# Substitutions in a helical minibinder against methylated-DNA–protein-cysteine methyltransferase

An arginine on a helix of methylated-DNA–protein-cysteine methyltransferase, a DNA repair protein, stood out at the binding site: four residues of the starting 77-residue minibinder converged on it. All structures and effects on binding described here came from computation rather than experiment.

Target sequence: MKNAFCYETMIGKIVIIENGTAITHAYLGEDIPNGVDIIETSLLKQAKNELIEYLDGKRKKFNISLEPNGTEFQQKVWNSLKEIPYGKTYSYKDIAENIGNVKACRAVGMANNKNPIMIFIPCHRVIGSNGKLVGYAGGLDMKEKLLQIEKQNIDKLS

Starting binder sequence: QTIKELFKDFNEKMEKLKDEVPPEKFFSQAMDIIEEFLEELENEYKKEGMSDEEIDEELDVIFEDLLELAERLQAEQ

The predicted pose of the binder on its target:
């Protein structure tokens, strides 16, 4: 049984979807898939509250449980992304090395950009091998905003 | 010749995507087009007799270039 709710945030409308025990999706927009009930559950409210705290610069780690759907390789990439510290960035190459496959840079880039749970899985913290900001599924303006929030708050004990 | 056609087709798909898709959805759809293109290019390189190692090195460079292109096209919207 899947439940979803659309939340208005400082970065726009975000749909969050849960499966009864964990968050499975978080994405920009208001489109909720067919077959998913529109119900604000306690789990969705917790996820939304943690997201708002993050966006306000008051949260550096998420406590909410995450269960993204994907291939075994995608799961390895997303798990490695979760280990990127707040306010830090890694390259696609760094992630490929962390998962034990230095030749997987392209596949890592693909998996990073197919992350179903934006922000909670910090794909915005991955940059190009030359240190440039490269594409982000939510748009480059969004990636820059998220990184700026983290940069502004990493030096604060808040 | 076929490789040139693949690049031409790819560029046309990317420009069409830029014209038809809003910025917040552009990059994820561009990644699908990039993935398909790289698979087609890999197949053509194999037909030309390139080794797996040569193909991987070439496609890594092309992939980074295509990410920069997609970034630029997204910004142009």
């Amino acid at each position: 049984m899947k439940n979803a709710f659309c939340y208005e945030t400082m970065i726009g409308k975000i749909v969050i979807i849960e499966n009864g025990t964990a968050i499975t999706h978080a994405y920009l927009g208001e489109d909720i898939p067919n077959g998913v009930d529109i119900i604000e559950t306690s789990l969705l409210k917790q996820a939304k509250n943690e997201l708002i705290e993050y966006l306000d610069g008051k949260r550096k780690k998420f406590n909410i449980s995450l269960e993204p759907n994907g291939t075994e390789f995608q799961q390895k990439v997303w798990n490695s992304l979760k280990e990127i510290p707040y306010g830090k960035t890694y390259s696609y190459k760094d992630i490929a090395e962390n998962i034990g496959n230095v030749k997987a840079c392209r596949a890592v880039g693909m998996a990073n950009n197919k992350n179903p749970i934006m922000i909670f899985i910090p794909c915005h913290r991955v940059i190009g091998s030359n240190g440039k900001l490269v594409g982000y599924a939510g748009g480059l303006d969004m990636k820059e905003k998220l990184l700026q929030i983290e940069k502004q708050n990493i030096d604060k004990l808040s | 010749q076929t490789i040139k056609e693949l690049f031409k087709d790819f560029n046309e798909k990317m420009e069409k995507l830029k014209d038809e898709v809003p910025p917040e959805k552009f990059f994820s759809q561009a990644m699908d087009i990039i993935e398909e293109f790289l698979e087609e290019l890999e197949n053509e390189y194999k037909k030309e007799g390139m080794s797996d190692e040569e193909i991987d090195e070439e496609l890594d460079v092309i992939f980074e270039d295509l990410l920069e292109l997609a970034e630029r096209l997204q910004a142009e919207q």

That arginine, target R106, met D56, L59, D60 and F63 on binder helix 3, while helix 2 covered target M110 and N113. Substitutions are always in the binder, and residues numbered above 77 always belong to the target. The starting design was the first running best.

## Trial 1: S28A+L67F

S28 on helix 2 had no stable target contact, and L67 on helix 3 rested against Y92. The pair scored below the running best and was dropped. The variant could not be placed confidently on the target. Phenylalanine may have crowded Y92, although neither substitution was tested alone.

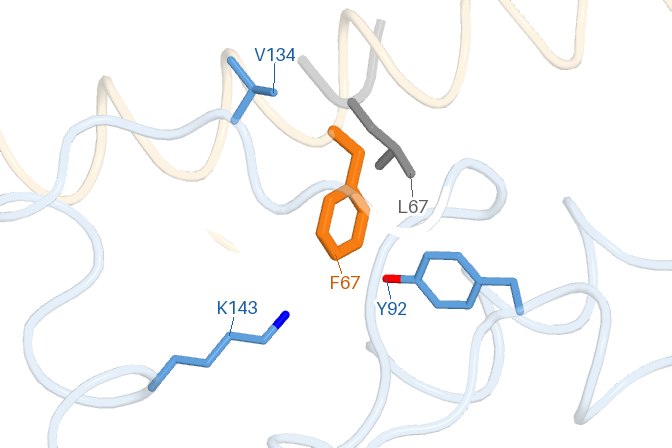
L67F near target Y92, V134 and K143, with the old side chain gray, the new one orange and target residues blue. These views use one predicted model apiece and draw its polar contacts as dashes; the text goes by what most predictions agree on, which may be fewer bonds.

## Trial 2: L59Q+D60Y

L59 lay against R106, and D60 formed a salt bridge with it. Replacing both was predicted to weaken binding, so neither substitution was kept. No reliable binding geometry emerged, perhaps because the arginine lost a nonpolar neighbor and a countercharge together.

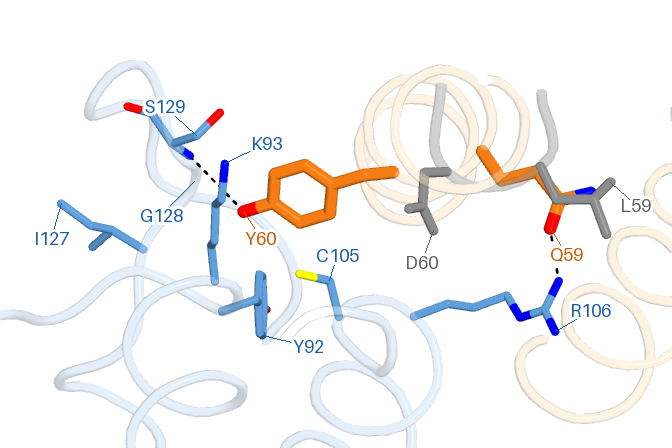
L59Q+D60Y near target C105, R106 and S129.

## Trial 3: E35M+L38I

On helix 2, E35 contacted M110, while L38 grazed R106 and M110. The variant ranked level with the running best and was not adopted. M35 reached both target residues and binder L67 gained V134, but binder F63 lost M110, suggesting that packing was merely redistributed.

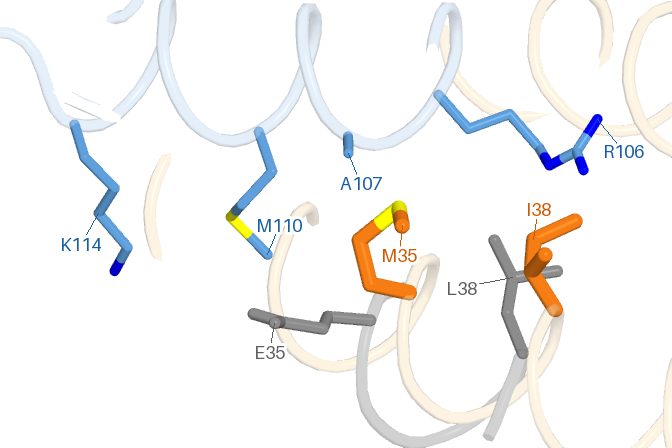
E35M+L38I beside target R106 and M110.

## Trial 4: F63D+Q74L

F63 sat against R106, G109 and M110, whereas Q74, farther along helix 3, only brushed Y136 and G139. These substitutions ranked worse and were discarded. The bound arrangement was uncertain, but a short, charged aspartate would plausibly cover the target helix less well than an aromatic ring.

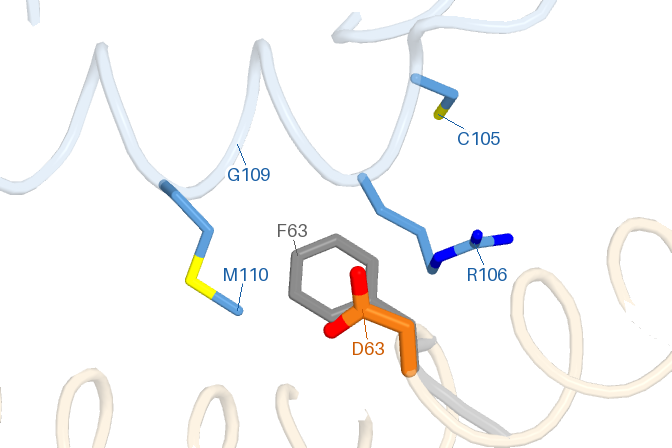
F63D, laid onto the earlier design's pose, near target R106, G109 and M110.

## Trial 5: F27H+M31L

On helix 2, F27 contacted N113, G135 and Y136, and M31 contacted M110 and N113. The pair was predicted to improve binding and became the running best. H27 hydrogen-bonded to N113 and lay along G135–A137, while L31 kept methionine's partners. Binder L67 gained V134, although binder D32 lost its salt bridge to K114. Either the polar ring or the less flexible leucine could have helped.

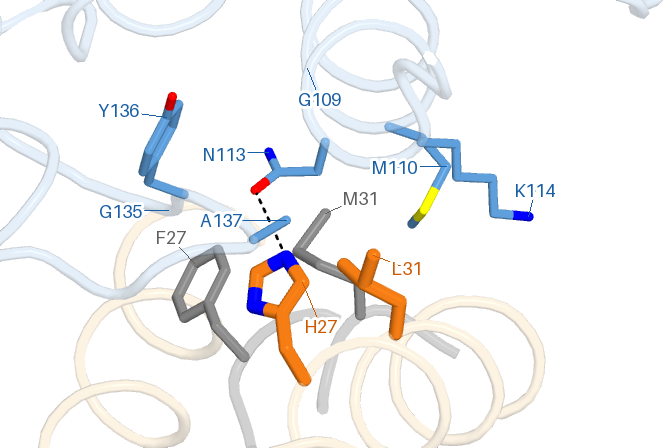
F27H+M31L beside target M110, N113 and Y136.

## Trial 6: H27F+E71Q

H27 held the N113 hydrogen bond, while E71 on helix 3 touched G135 and L140 and bonded to the Y136 and L140 backbones. Scoring above the running best, this variant replaced it. F27 packed against N113 without the bond, and Q71 lost only the bond to L140. Removing a charge beside the target loop may have helped, but the contacts alone did not explain the gain.

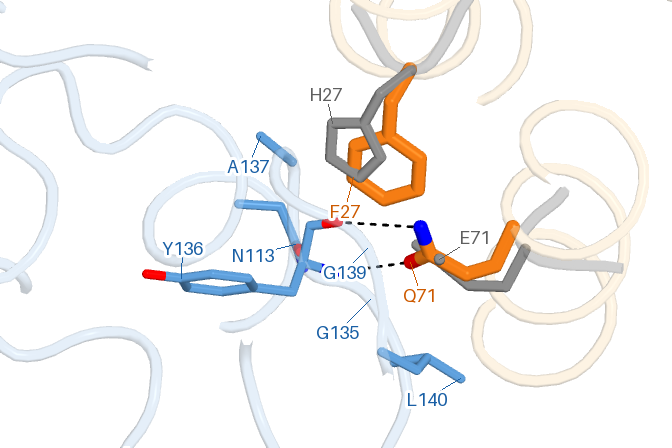
H27F+E71Q near target N113, Y136 and L140.

## Trial 7: L38D+E64F

L38 scarcely reached R106, and E64 on helix 3 touched G128 and hydrogen-bonded to the side chain and backbone of S129. Predicted binding was essentially unchanged, and the running best stood. D38 gained a salt bridge to R106, while F64 shifted to Y92, C105 and G109. Losing the S129 bonds and several contacts elsewhere may have offset these gains.

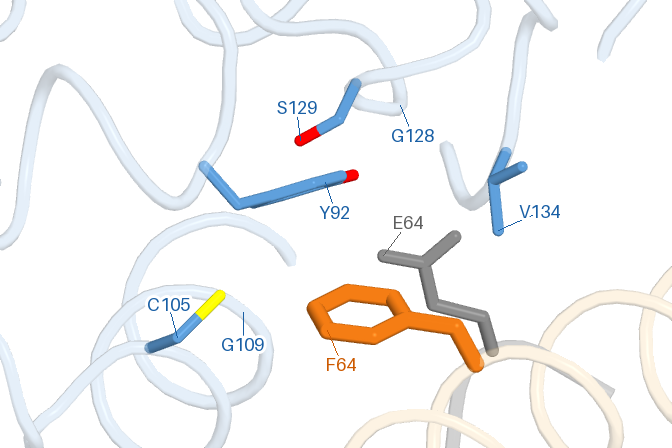
E64F among target Y92, C105, G109 and S129.

## Trial 8: N11D+D60N

N11 on helix 1 had no lasting target contact, whereas D60 paired with R106. The combination was predicted to impair binding and was set aside. D11 likewise found no partner, and N60 replaced the salt bridge with a hydrogen bond. Reduced attraction to the arginine was one possible cause, though D11 could have acted indirectly.

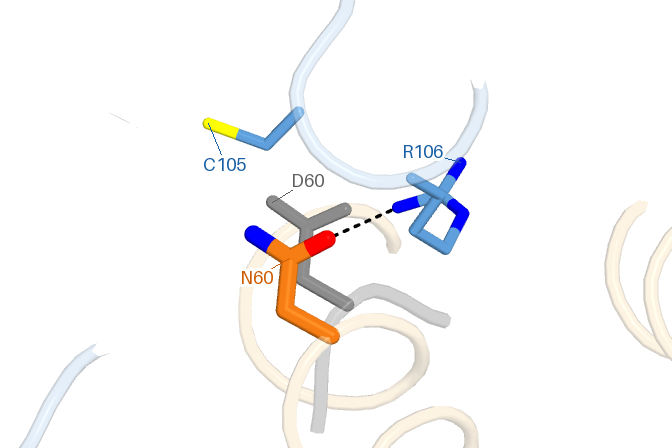
D60N beside target C105 and R106.

## Trial 9: F27H+S28Y

F27 lay against N113 and G135–A137, and S28 still lacked a partner. This pair ranked better and was carried forward. H27 bonded to the N113 backbone, and binder Y28 reached K114 and A137. Because exchanges in both directions at position 27 had accompanied gains, the added tyrosine surface seemed the likelier contributor, though it was not isolated.

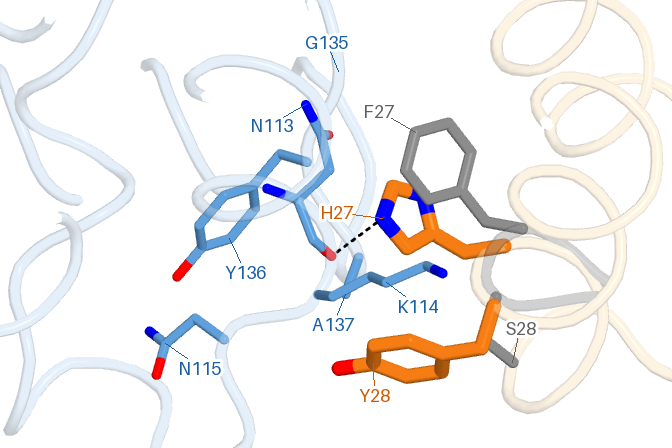
F27H+S28Y near target N113, K114 and A137.

## Trial 10: H27I+E35W

H27 engaged N113, Y136 and A137, while E35 touched M110 and formed a salt bridge with K114. The variant scored far below the running best and was rejected. It yielded no dependable model of the complex. A branched isoleucine may have fitted the ring's site poorly, or tryptophan may have been too bulky beside M110.

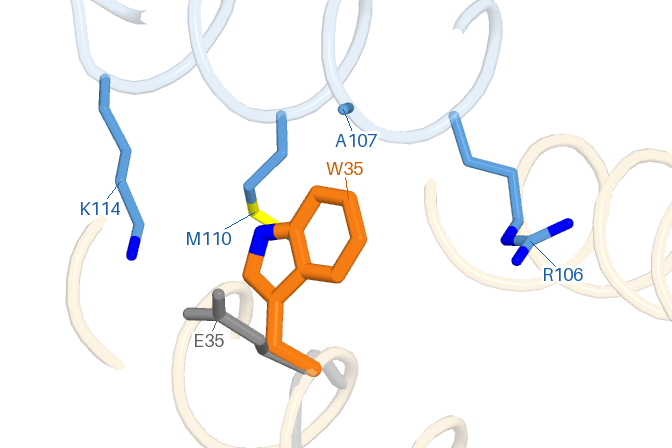
E35W, laid onto the earlier design's pose, near target M110 and K114.

## Trial 11: D60N+Q71S

D60 formed a salt bridge with R106, and Q71 bonded to the Y136 and L140 backbones. Together the substitutions were predicted to strengthen binding, and both were kept. N60 hydrogen-bonded to R106, S71 bonded to the G135 backbone while touching L140, and binder H27 gained a bond to the Y136 backbone. Since D60N had accompanied a loss in trial 8, a closer fit of serine against the loop was a plausible explanation.

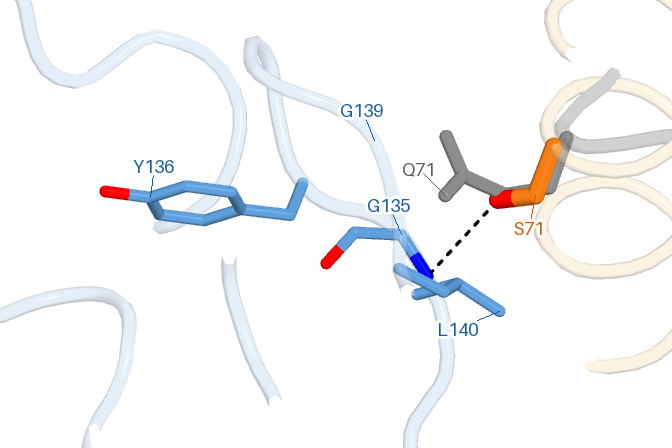
Q71S beside target G135, Y136 and L140.

## Trial 12: L38Y+E64A

L38 made only glancing contact with R106, whereas E64 touched Y92 and G128 and hydrogen-bonded to S129. The pair ranked far worse and was dropped. Y38 reached R106 and M110, but A64 touched only V134, and binder N60 and S71 lost their hydrogen bonds. Alanine probably could not compensate for the S129 bonds as the larger phenylalanine may have in trial 7; tyrosine could also have displaced R106.

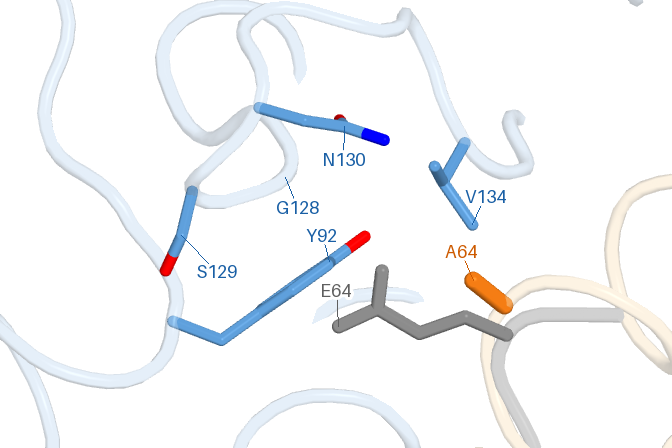
E64A near target Y92, S129 and V134.

## Trial 13: D56E+L67Q

D56 held R106 through a salt bridge and a backbone hydrogen bond, and L67 lay among Y92, N113 and V134. The variant scored below the running best, which was retained. E56 kept only the salt bridge, binder N60 lost its bond to R106, and Q67 bonded to Y92 but left its other partners. The longer acid may have disturbed the arginine, or glutamine may have suited a largely nonpolar patch poorly.

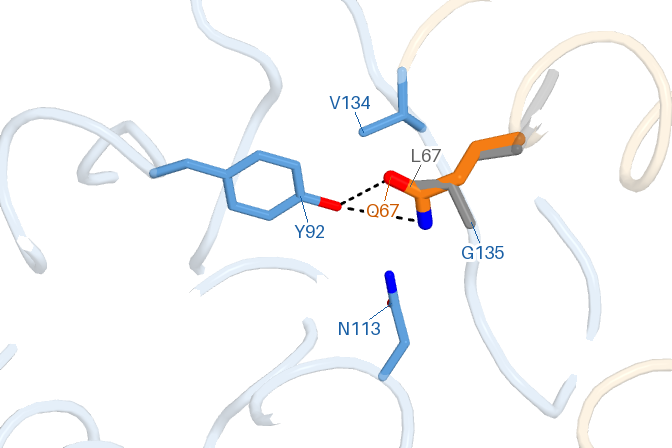
L67Q among target Y92, N113 and V134.

## Trial 14: K25N+S71E

K25 on helix 2 formed a salt bridge with target D31, and S71 bonded to the G135 backbone. The substitutions were predicted to weaken binding greatly and were discarded. N25 made no stable contact. E71 bonded to the Y136 and L140 backbones, but binder Q74 lost its bond to the A137 backbone. The missing ion pair and the charge returned to the loop were both plausible costs.

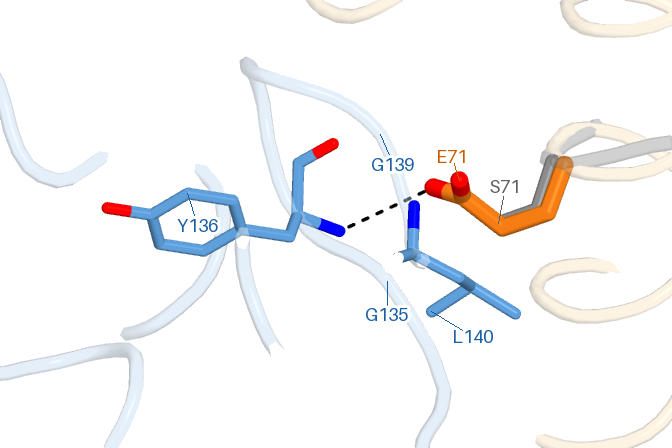
S71E beside target G135, Y136 and L140.

## Trial 15: Y28H+N60E

Binder Y28 rested on K114 and A137, and N60 hydrogen-bonded to R106. This combination ranked worse and was not kept. H28 only skimmed the target, and E60 touched C105 instead of pairing with R106. The smaller ring probably covered less surface, and glutamate may have been too long despite its complementary charge.

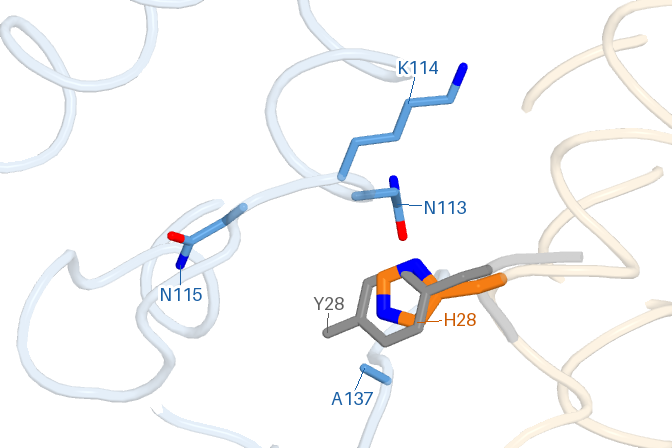
Y28H near target N113, K114 and A137.

## Trial 16: K8E+E24R

K8 on helix 1 had no persistent contact, and E24 on helix 2 touched target L28. The variant scored about the same, leaving the running best in place. R24 lay against target Y27 and paired with target D31, which binder K25 released. One salt bridge apparently just replaced another, while E8 stayed out of the interface.

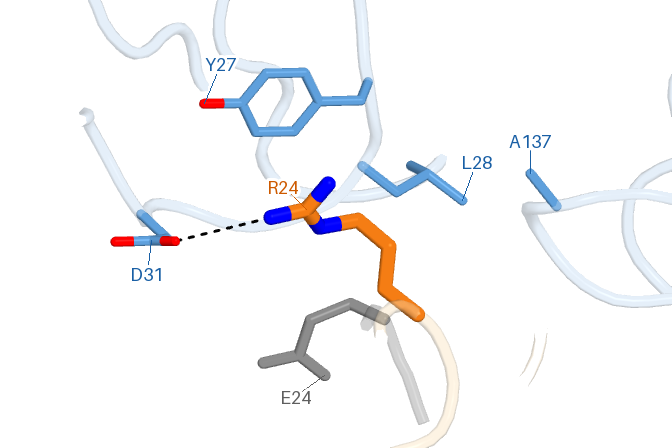
E24R near target Y27, L28 and D31.

## Trial 17: T2N+E53D

Neither T2 on helix 1 nor E53 on helix 3 contacted the target consistently. The ranking hardly moved, and the pair was not adopted. D53 gained a salt bridge to K103, while binder Y28 lost K114. An ion pair at the rim may have added little because water competes for exposed charges.

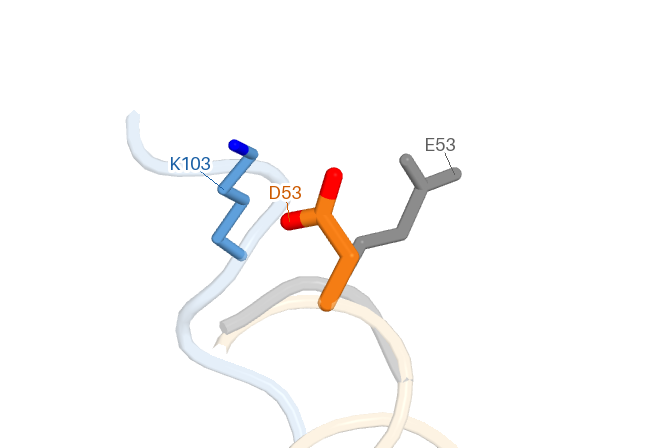
E53D beside target K103.

## Trial 18: E24V+E35Y

E24 touched target L28, and E35 contacted M110 and paired with K114. Predicted binding remained comparable, so the running best stayed. V24 made only marginal contacts, and Y35 kept M110 without the salt bridge. As in trial 3, position 35 appeared not to need a charge.

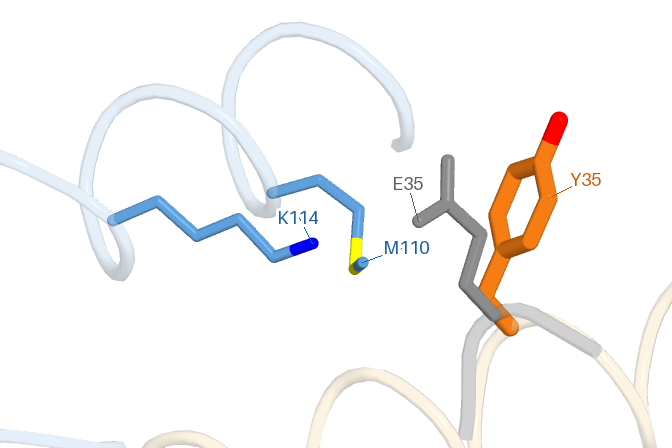
E35Y beside target M110 and K114.

## Trial 19: E24R+E35Q

E24 again started against target L28, and E35 against M110 and K114. The pair was predicted to improve binding and became the running best. R24 contacted target Y27 and took over target D31 from binder K25, while Q35 retained M110. Binder E68 and S71 gained hydrogen bonds to the V134 backbone. E24R had brought no gain alongside K8E, so glutamine or the combination may have improved the seating.

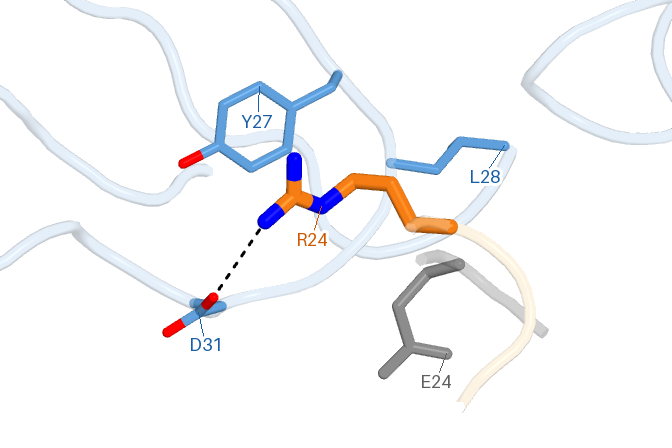
E24R beside target Y27, L28 and D31.

## The design carrying E24R+F27H+S28Y+M31L+E35Q+D60N+E71S

The trial 19 variant was the overall best. It ranked far better than the starting design, and its interface was predicted with confidence.

Final binder sequence: QTIKELFKDFNEKMEKLKDEVPPRKFHYQALDIIQEFLEELENEYKKEGMSDEEIDEELNVIFEDLLELASRLQAEQ

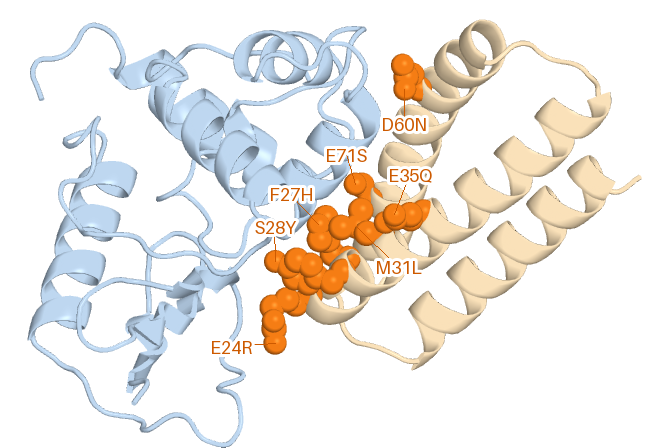
The final complex, with the target pale blue, the binder pale orange and side chains that differ from the start as orange spheres.

## What this target wants from a binder

On binder helix 3, the predictions favored surrounding target R106 with aspartate at 56, leucine at 59, a short hydrogen-bond acceptor at 60 and an aromatic ring at 63. They also favored glutamate at 64 for S129, leucine at 67 for Y92 and V134, and a small, neutral polar residue at 71 for the loop backbone.

On helix 2, they favored a ring at 27 against N113 and Y136, tyrosine at 28 against K114, an aliphatic residue at 31 against M110, and a positive charge at 24 or 25 facing target D31. Position 35 tolerated several side chains that touched M110, with glutamine in the best design.

Because substitutions came in pairs, individual preferences remain inferences. With that limit, the predictions argued against acids at 63 or 71, longer side chains at 56 or 60, alanine at 64, phenylalanine or glutamine at 67, and isoleucine at 27 combined with tryptophan at 35.